# Designing a minibinder against PR domain zinc finger protein 14-like

The target is PR domain zinc finger protein 14-like from Xenia sp. Carnegie-2017.

Target sequence: MKTLPKDLYINTATIPNAGRGVFTKKKVEINTRFGPYRGEVLSLKDAEDGRDPAYMWEIVQGGKVVYCIDGKDLAQGNWMRFVNCARFEEEQNIIAYQYNGEIYYRVYKEIEADKELLVWYGDEYAEQLGISLFDEEDNDKHQFEVGGHSCRHCGRMYTYPDYLEKHLKRCPMLVLRTLGMSTLWSKVQ

Starting binder sequence: MSSKKPGQFFRELVKFLKKNGLNRESMKEVFRKYKDEAMRAYFISPEEFEKKLEKLVEIIRSQ

Computed backbone of the complex, before any changes:
Amino acid sequence: MKTLPKDLYINTATIPNAGRGVFTKKKVEINTRFGPYRGEVLSLKDAEDGRDPAYMWEIVQGGKVVYCIDGKDLAQGNWMRFVNCARFEEEQNIIAYQYNGEIYYRVYKEIEADKELLVWYGDEYAEQLGISLFDEEDNDKHQFEVGGHSCRHCGRMYTYPDYLEKHLKRCPMLVLRTLGMSTLWSKVQ
Amino acid sequence: MSSKKPGQFFRELVKFLKKNGLNRESMKEVFRKYKDEAMRAYFISPEEFEKKLEKLVEIIRSQ
Repeated sequence: MKTLPKDLYINTATIPNAGRGVFTKKKVEINTRFGPYRGEVLSLKDAEDGRDPAYMWEIVQGGKVVYCIDGKDLAQGNWMRFVNCARFEEEQNIIAYQYNGEIYYRVYKEIEADKELLVWYGDEYAEQLGISLFDEEDNDKHQFEVGGHSCRHCGRMYTYPDYLEKHLKRCPMLVLRTLGMSTLWSKVQ
Repeated sequence: MSSKKPGQFFRELVKFLKKNGLNRESMKEVFRKYKDEAMRAYFISPEEFEKKLEKLVEIIRSQ
């Protein structure tokens, strides 16, 4: 796996029937960050249209789910798709959180060597998602032309679709992802 | 039980709470106080998830 960090490895998941999981060769300290979670960016309509949701993360902006990131296809995804979800807090060691239209993982419990990375939603992200899903039936009015057009790579919002289209041709997160340099871009700025 | 779908849990939870007439503030209380209980039940089975959610609705309504 070309995107896999050097100190991590893939093996049979510890969770029954979860297939493969990600493990660490060395202790991983609290506040270690991974990301962004890479994948195909889908509209809500496309995400709900018969797609396997197992590798999807929702992006919430302005109290609404604006798109999903689907890590299923390895040509578009990265190693983070192999990180299994925790079933309960005791086994969890990573939170998922959204930042600037993307999903990142942060270690909140120290992970000993040869232990599996297990992720679940961070509390703020979970609450934002729950509120947005609760309001979803009223989202037929979400078709505002104003503020409804977001970049699925960086999360910037645009009033009009033409502005979003222009941005997509030069989105820093899309360019850095294509070149595999998103971390270096953050350091430069 | 083996699903990695991060958001399916929340969609099912929210759908159940709305079906039972809970408002947004009550849903927030479930997320803050009872998320881990609901999560555990979800990963056991659909039947255990429903039973847990019924109990949570009763707790919220009694307040």

All structures here are computer models, and their binding is predicted rather than measured.

## Design 1: R11I

We compare each design with the baseline, the best binder so far, initially the starting sequence. In the binder's first helix, R11 forms salt bridges with target E48, E58 and E136 and rests against L133. The R11I change is predicted to hurt binding.

Isoleucine only grazes target L133. The likely cost is losing a long, positive side chain beside an acidic patch.

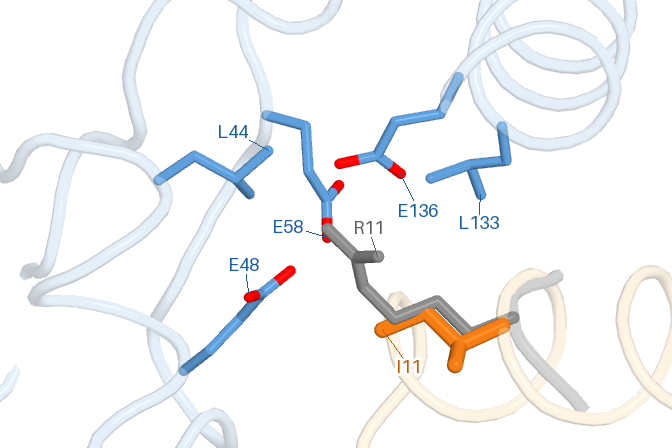
R11I, with the old side chain gray, the new one orange, and target L44, E48, E58, L133 and E136 blue. Dashes in these pictures mark polar contacts in a single prediction; the discussion ignores those that don't recur across predictions.

## Design 2: K18I

Further along that helix, K18 lies against target F134, hydrogen-bonds to its backbone and pairs with target E137. The prediction for K18I reads: probably a worse binder.

Isoleucine touches target F134, E137, D138 and K141, but its side chain offers neither a charge nor a hydrogen bond. Extra neighbors apparently cannot replace those polar links.

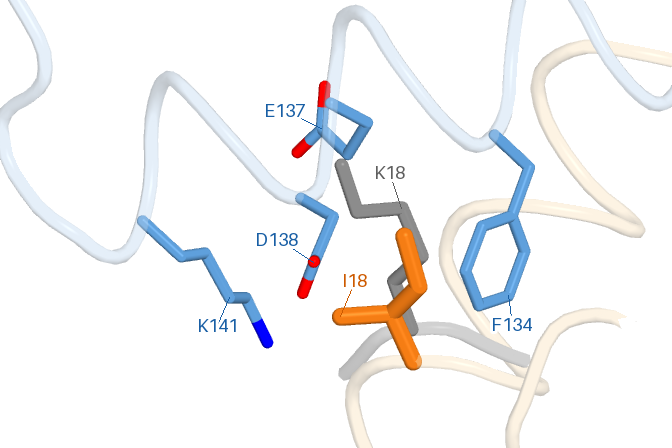
K18I beside target F134, E137, D138 and K141.

## Design 3: F9L

Binder F9, early in the first helix, leans on target W120. The F9L variant is expected to bind less tightly than the baseline.

Leucine finds no lasting partner, and the binder shifts, losing the backbone hydrogen bond from its G7 to target Y121. A broad aromatic ring probably reaches the tryptophan better than leucine can.

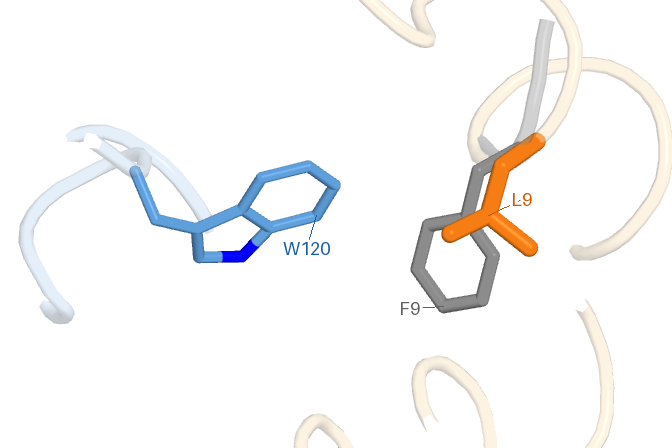
F9L and target W120, with the old binder laid onto the new pose.

## Design 4: F43Y

In the binder's second helix, F43 contacts target R87 and W120. F43Y adds just a hydroxyl, yet the models suggest it is detrimental relative to the baseline.

Tyrosine keeps target R87 but loses W120. Perhaps accommodating the polar hydroxyl draws the ring away from the tryptophan.

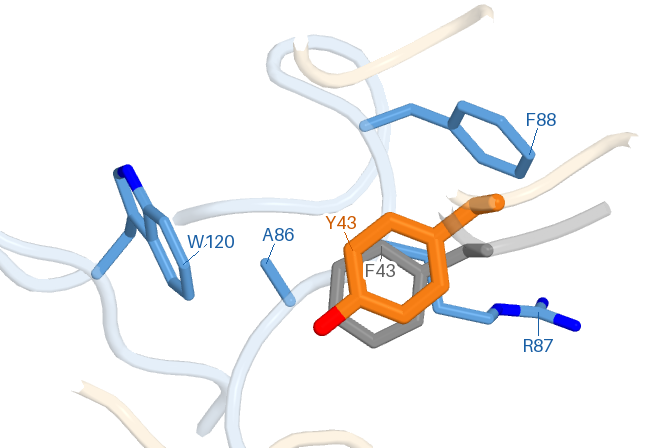
F43Y among target A86, R87, F88 and W120.

## Design 5: M27V

Binder M27, also in the second helix, sits against target G130, I131 and F134. The computed effect of M27V on binding is favorable, and this design becomes the baseline.

Valine meets the same residues. Elsewhere, binder D36 gains contact with target E89, while binder G7 loses its hydrogen bond. These contacts do not clearly explain the gain, though a compact side chain may cover the patch with less flexibility to lose.

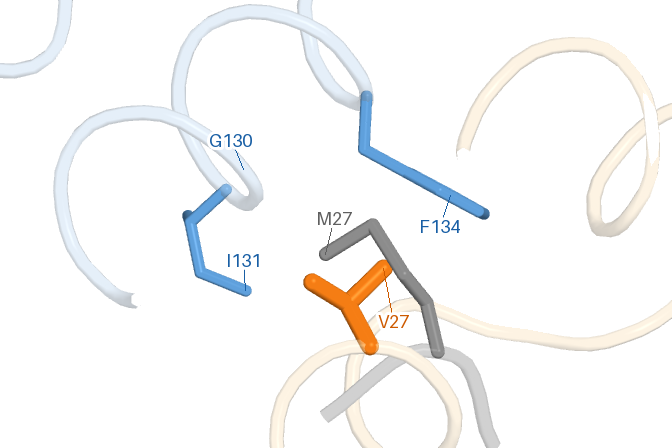
M27V facing target G130, I131 and F134.

## Design 6: F10M

Back in the first helix, binder F10 touches target Y121, A126 and L129. When F10M is applied, binding is predicted to strengthen. The baseline now carries M27V+F10M.

Methionine keeps those partners and also reaches target G130 and L133, while binder K5 picks up target Y37. A flexible hydrophobic chain plausibly follows this helical surface better than a rigid ring.

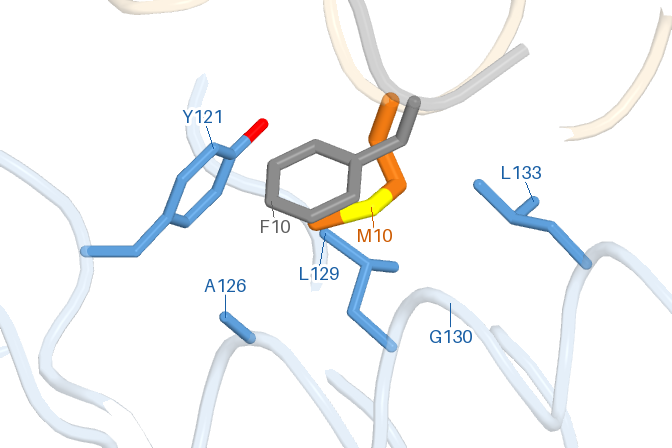
F10M with target Y121, A126, L129, G130 and L133.

## Design 7: D36F

Binder D36, in the second helix, touches target E89 and hydrogen-bonds to its backbone, although both residues are negative. The D36F change hurts predicted binding severely.

Phenylalanine still touches E89, but the hydrogen bond disappears, and binder K5 loses contacts too. The aspartate's bond may be worth more than the repulsion costs, or the bulky ring may fit poorly.

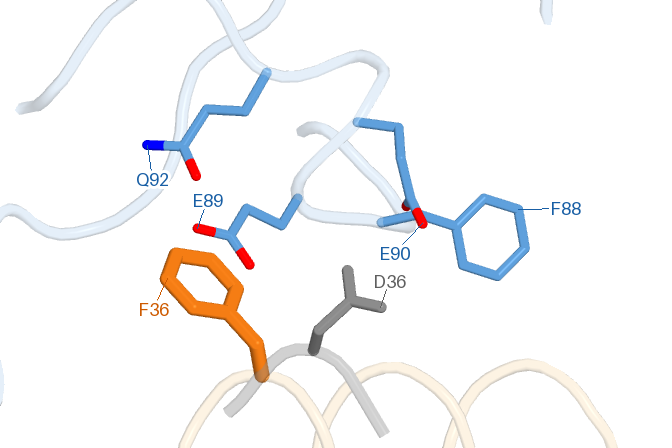
D36F near target F88, E89, E90 and Q92.

## Design 8: K15R

K15, in the binder's first helix, has no consistent contact with the target. The computed verdict on K15R: probably a neutral change, so the baseline keeps lysine.

Arginine finds no regular partner either, although binder K28 gains contact with target E127. Preserving the charge at an unengaged position presumably alters little.

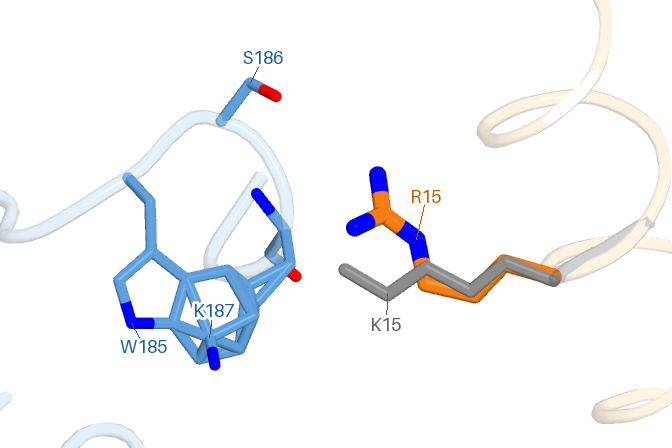
K15R with target W185, S186 and K187.

## Design 9: P6W

In the binder's N-terminal loop, P6 nestles against target W57, C85, W120 and Y121. The modelled complex with the P6W variant holds together far less tightly than the baseline.

Tryptophan retains these neighbors and adds target V119. However, the binder repositions, and its K5 loses target Y37 and A54, including a backbone hydrogen bond to the latter. Small, rigid proline probably sets a loop shape that tryptophan disrupts.

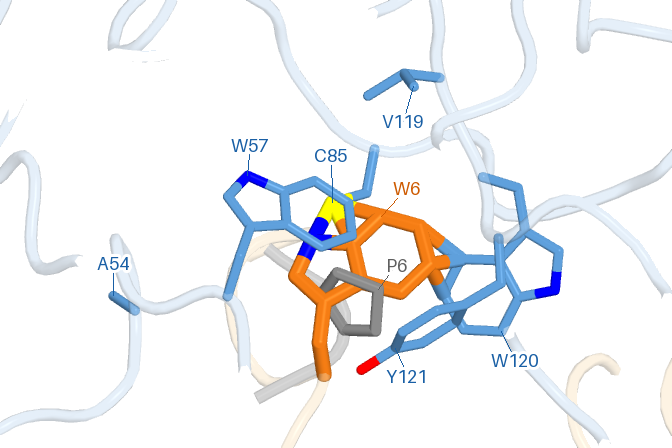
P6W among target A54, W57, C85, V119, W120 and Y121.

## Design 10: S3A

Earlier in that loop, binder S3 has no persistent target partner. In the models, S3A is likely neutral for binding relative to the baseline, and it is not carried forward.

Alanine meets target N84 and makes a backbone hydrogen bond with C85. Meanwhile binder K5 gives up interactions with target Y37, A54 and Y55, so gains and losses may cancel.

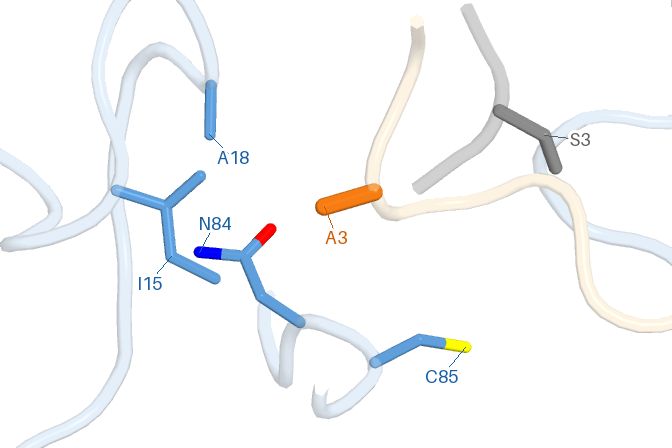
S3A near target I15, A18, N84 and C85, with the old binder laid onto the new pose.

## Design 11: M39F

Binder M39, in the second helix, fits against target A86, R87, F88 and W120. The predicted effect of M39F is strongly detrimental.

Of those partners, phenylalanine keeps only R87 and W120. As at binder position 10, methionine seems able to follow a surface that a flat ring cannot.

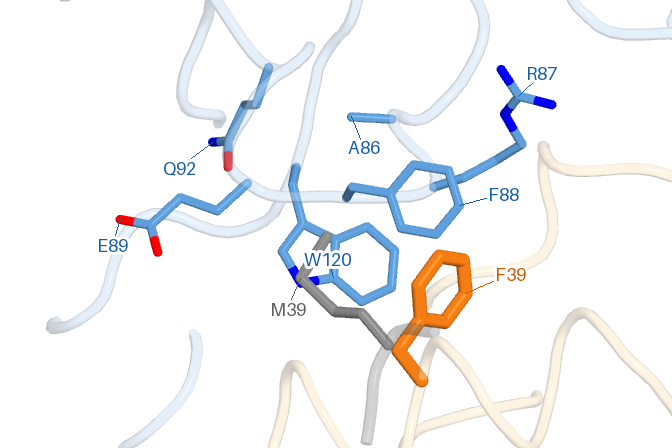
M39F with target A86, R87, F88, E89, Q92 and W120.

## Design 12: R24Y

At the start of the binder's second helix, R24 lies along target F134 and forms a salt bridge with D135. With R24Y applied, binding is expected to weaken.

Tyrosine spreads over target E127, G130, I131 and F134, but the salt bridge goes. Binder M10 also loses target A126, G130 and L133, and binder E25 approaches the like-charged target E127. The new packing apparently fails to repay these costs.

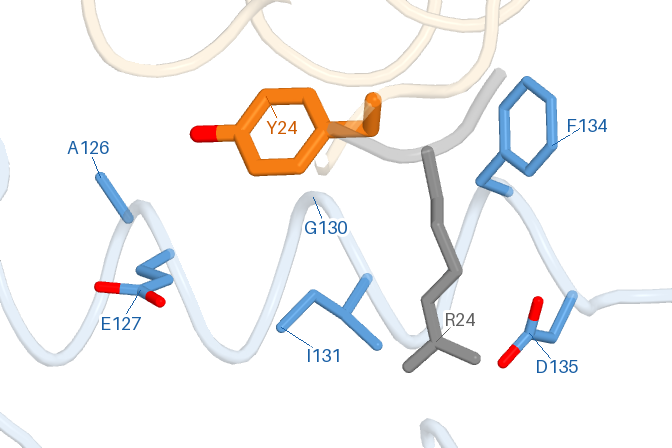
R24Y beside target E127, G130, I131, F134 and D135.

## Design 13: V14E

V14, in the binder's first helix, sits against target G130, L133 and F134. The V14E change is predicted to hurt binding greatly.

The variant cannot be placed reliably on the target, so its contacts are unknown. A reasonable inference is that this hydrophobic patch cannot compensate a carboxylate for the water it must shed.

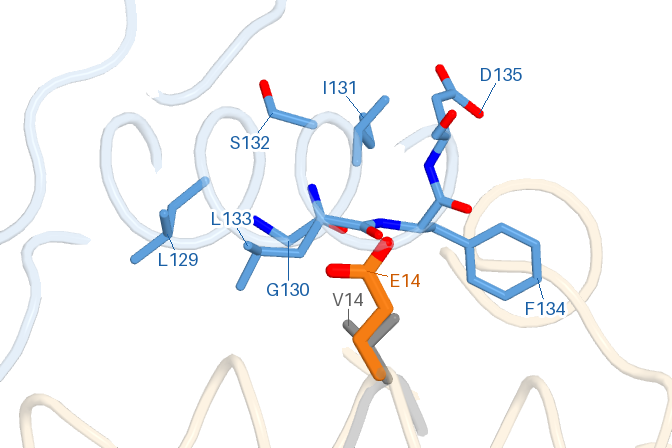
V14E laid onto the earlier design's pose, beside target L129 through D135.

## Design 14: L17E

One helical turn later, binder L17 just brushes target F134. The forecast for L17E: probably a worse binder.

Glutamate makes no sustained contact, and binder K28 loses target I131. With so little direct contact at stake, the swap may act by disturbing how the binder's own helices fit together.

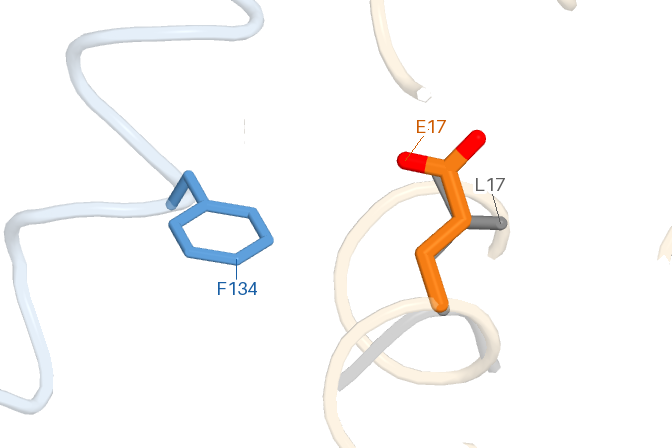
L17E near target F134.

## Design 15: N23K

In the loop between the binder's helices, N23 makes only glancing contact with target F134. The N23K variant is predicted to bind about as tightly as the baseline, which stays unchanged.

Lysine likewise only skims F134, suggesting that this position is too peripheral for the added charge to matter.

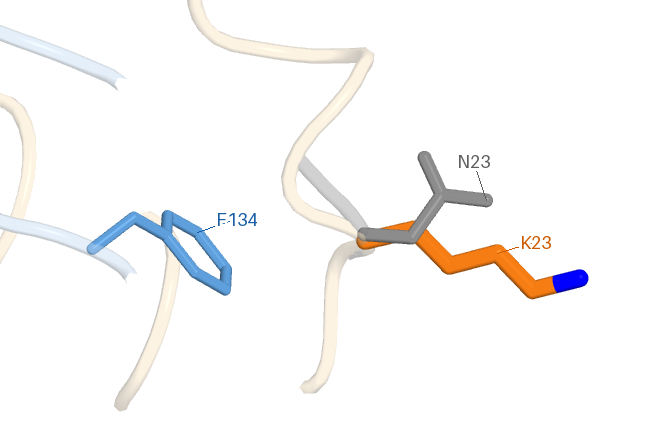
N23K near target F134.

## The resulting binder: F10M+M27V

The best design overall is F10M+M27V. Its interface is modelled with confidence, and its predicted binding is far better than that of the starting binder.

Final sequence: MSSKKPGQFMRELVKFLKKNGLNRESVKEVFRKYKDEAMRAYFISPEEFEKKLEKLVEIIRSQ

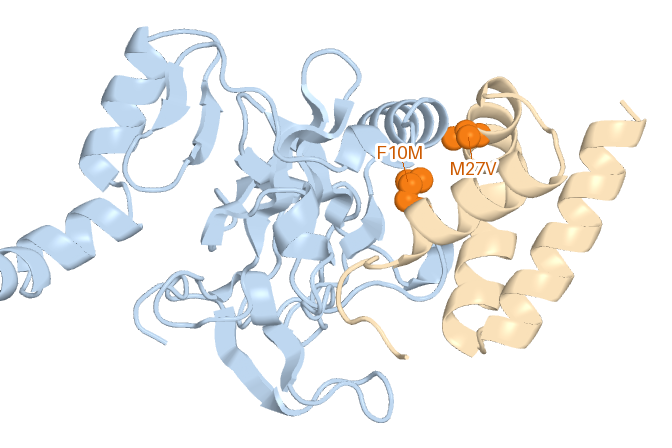
The whole final complex, with the target pale blue, the binder pale orange, and the F10M and M27V side chains as orange spheres.

## What this target wants from a binder

The predictions favor well-fitted hydrophobic side chains against the target's helical stretch from A126 to F134: methionine at binder position 10 and valine at 14 and 27. Around target W120, they prefer binder P6, F9, M39 and F43 to the replacements tried. Shape seems decisive, since a ring is preferred at 9 but a flexible chain at 10 and 39.

Around this core, they favor keeping the positive binder residues R11, K18 and R24 near the target's acidic groups and backbone, and binder D36 as a hydrogen-bond partner for target E89. Binder K5, never swapped itself, appears to anchor the N-terminal loop. The swaps tried at binder positions 3, 15 and 23 make little predicted difference.

The models argue against glutamate at binder positions 14 and 17, bulky rings at 6, 36 and 39, and trading salt bridges or hydrogen bonds for nonpolar contact. They also show that a side chain can gain neighbors while the design gets worse, so judge each swap across the whole interface.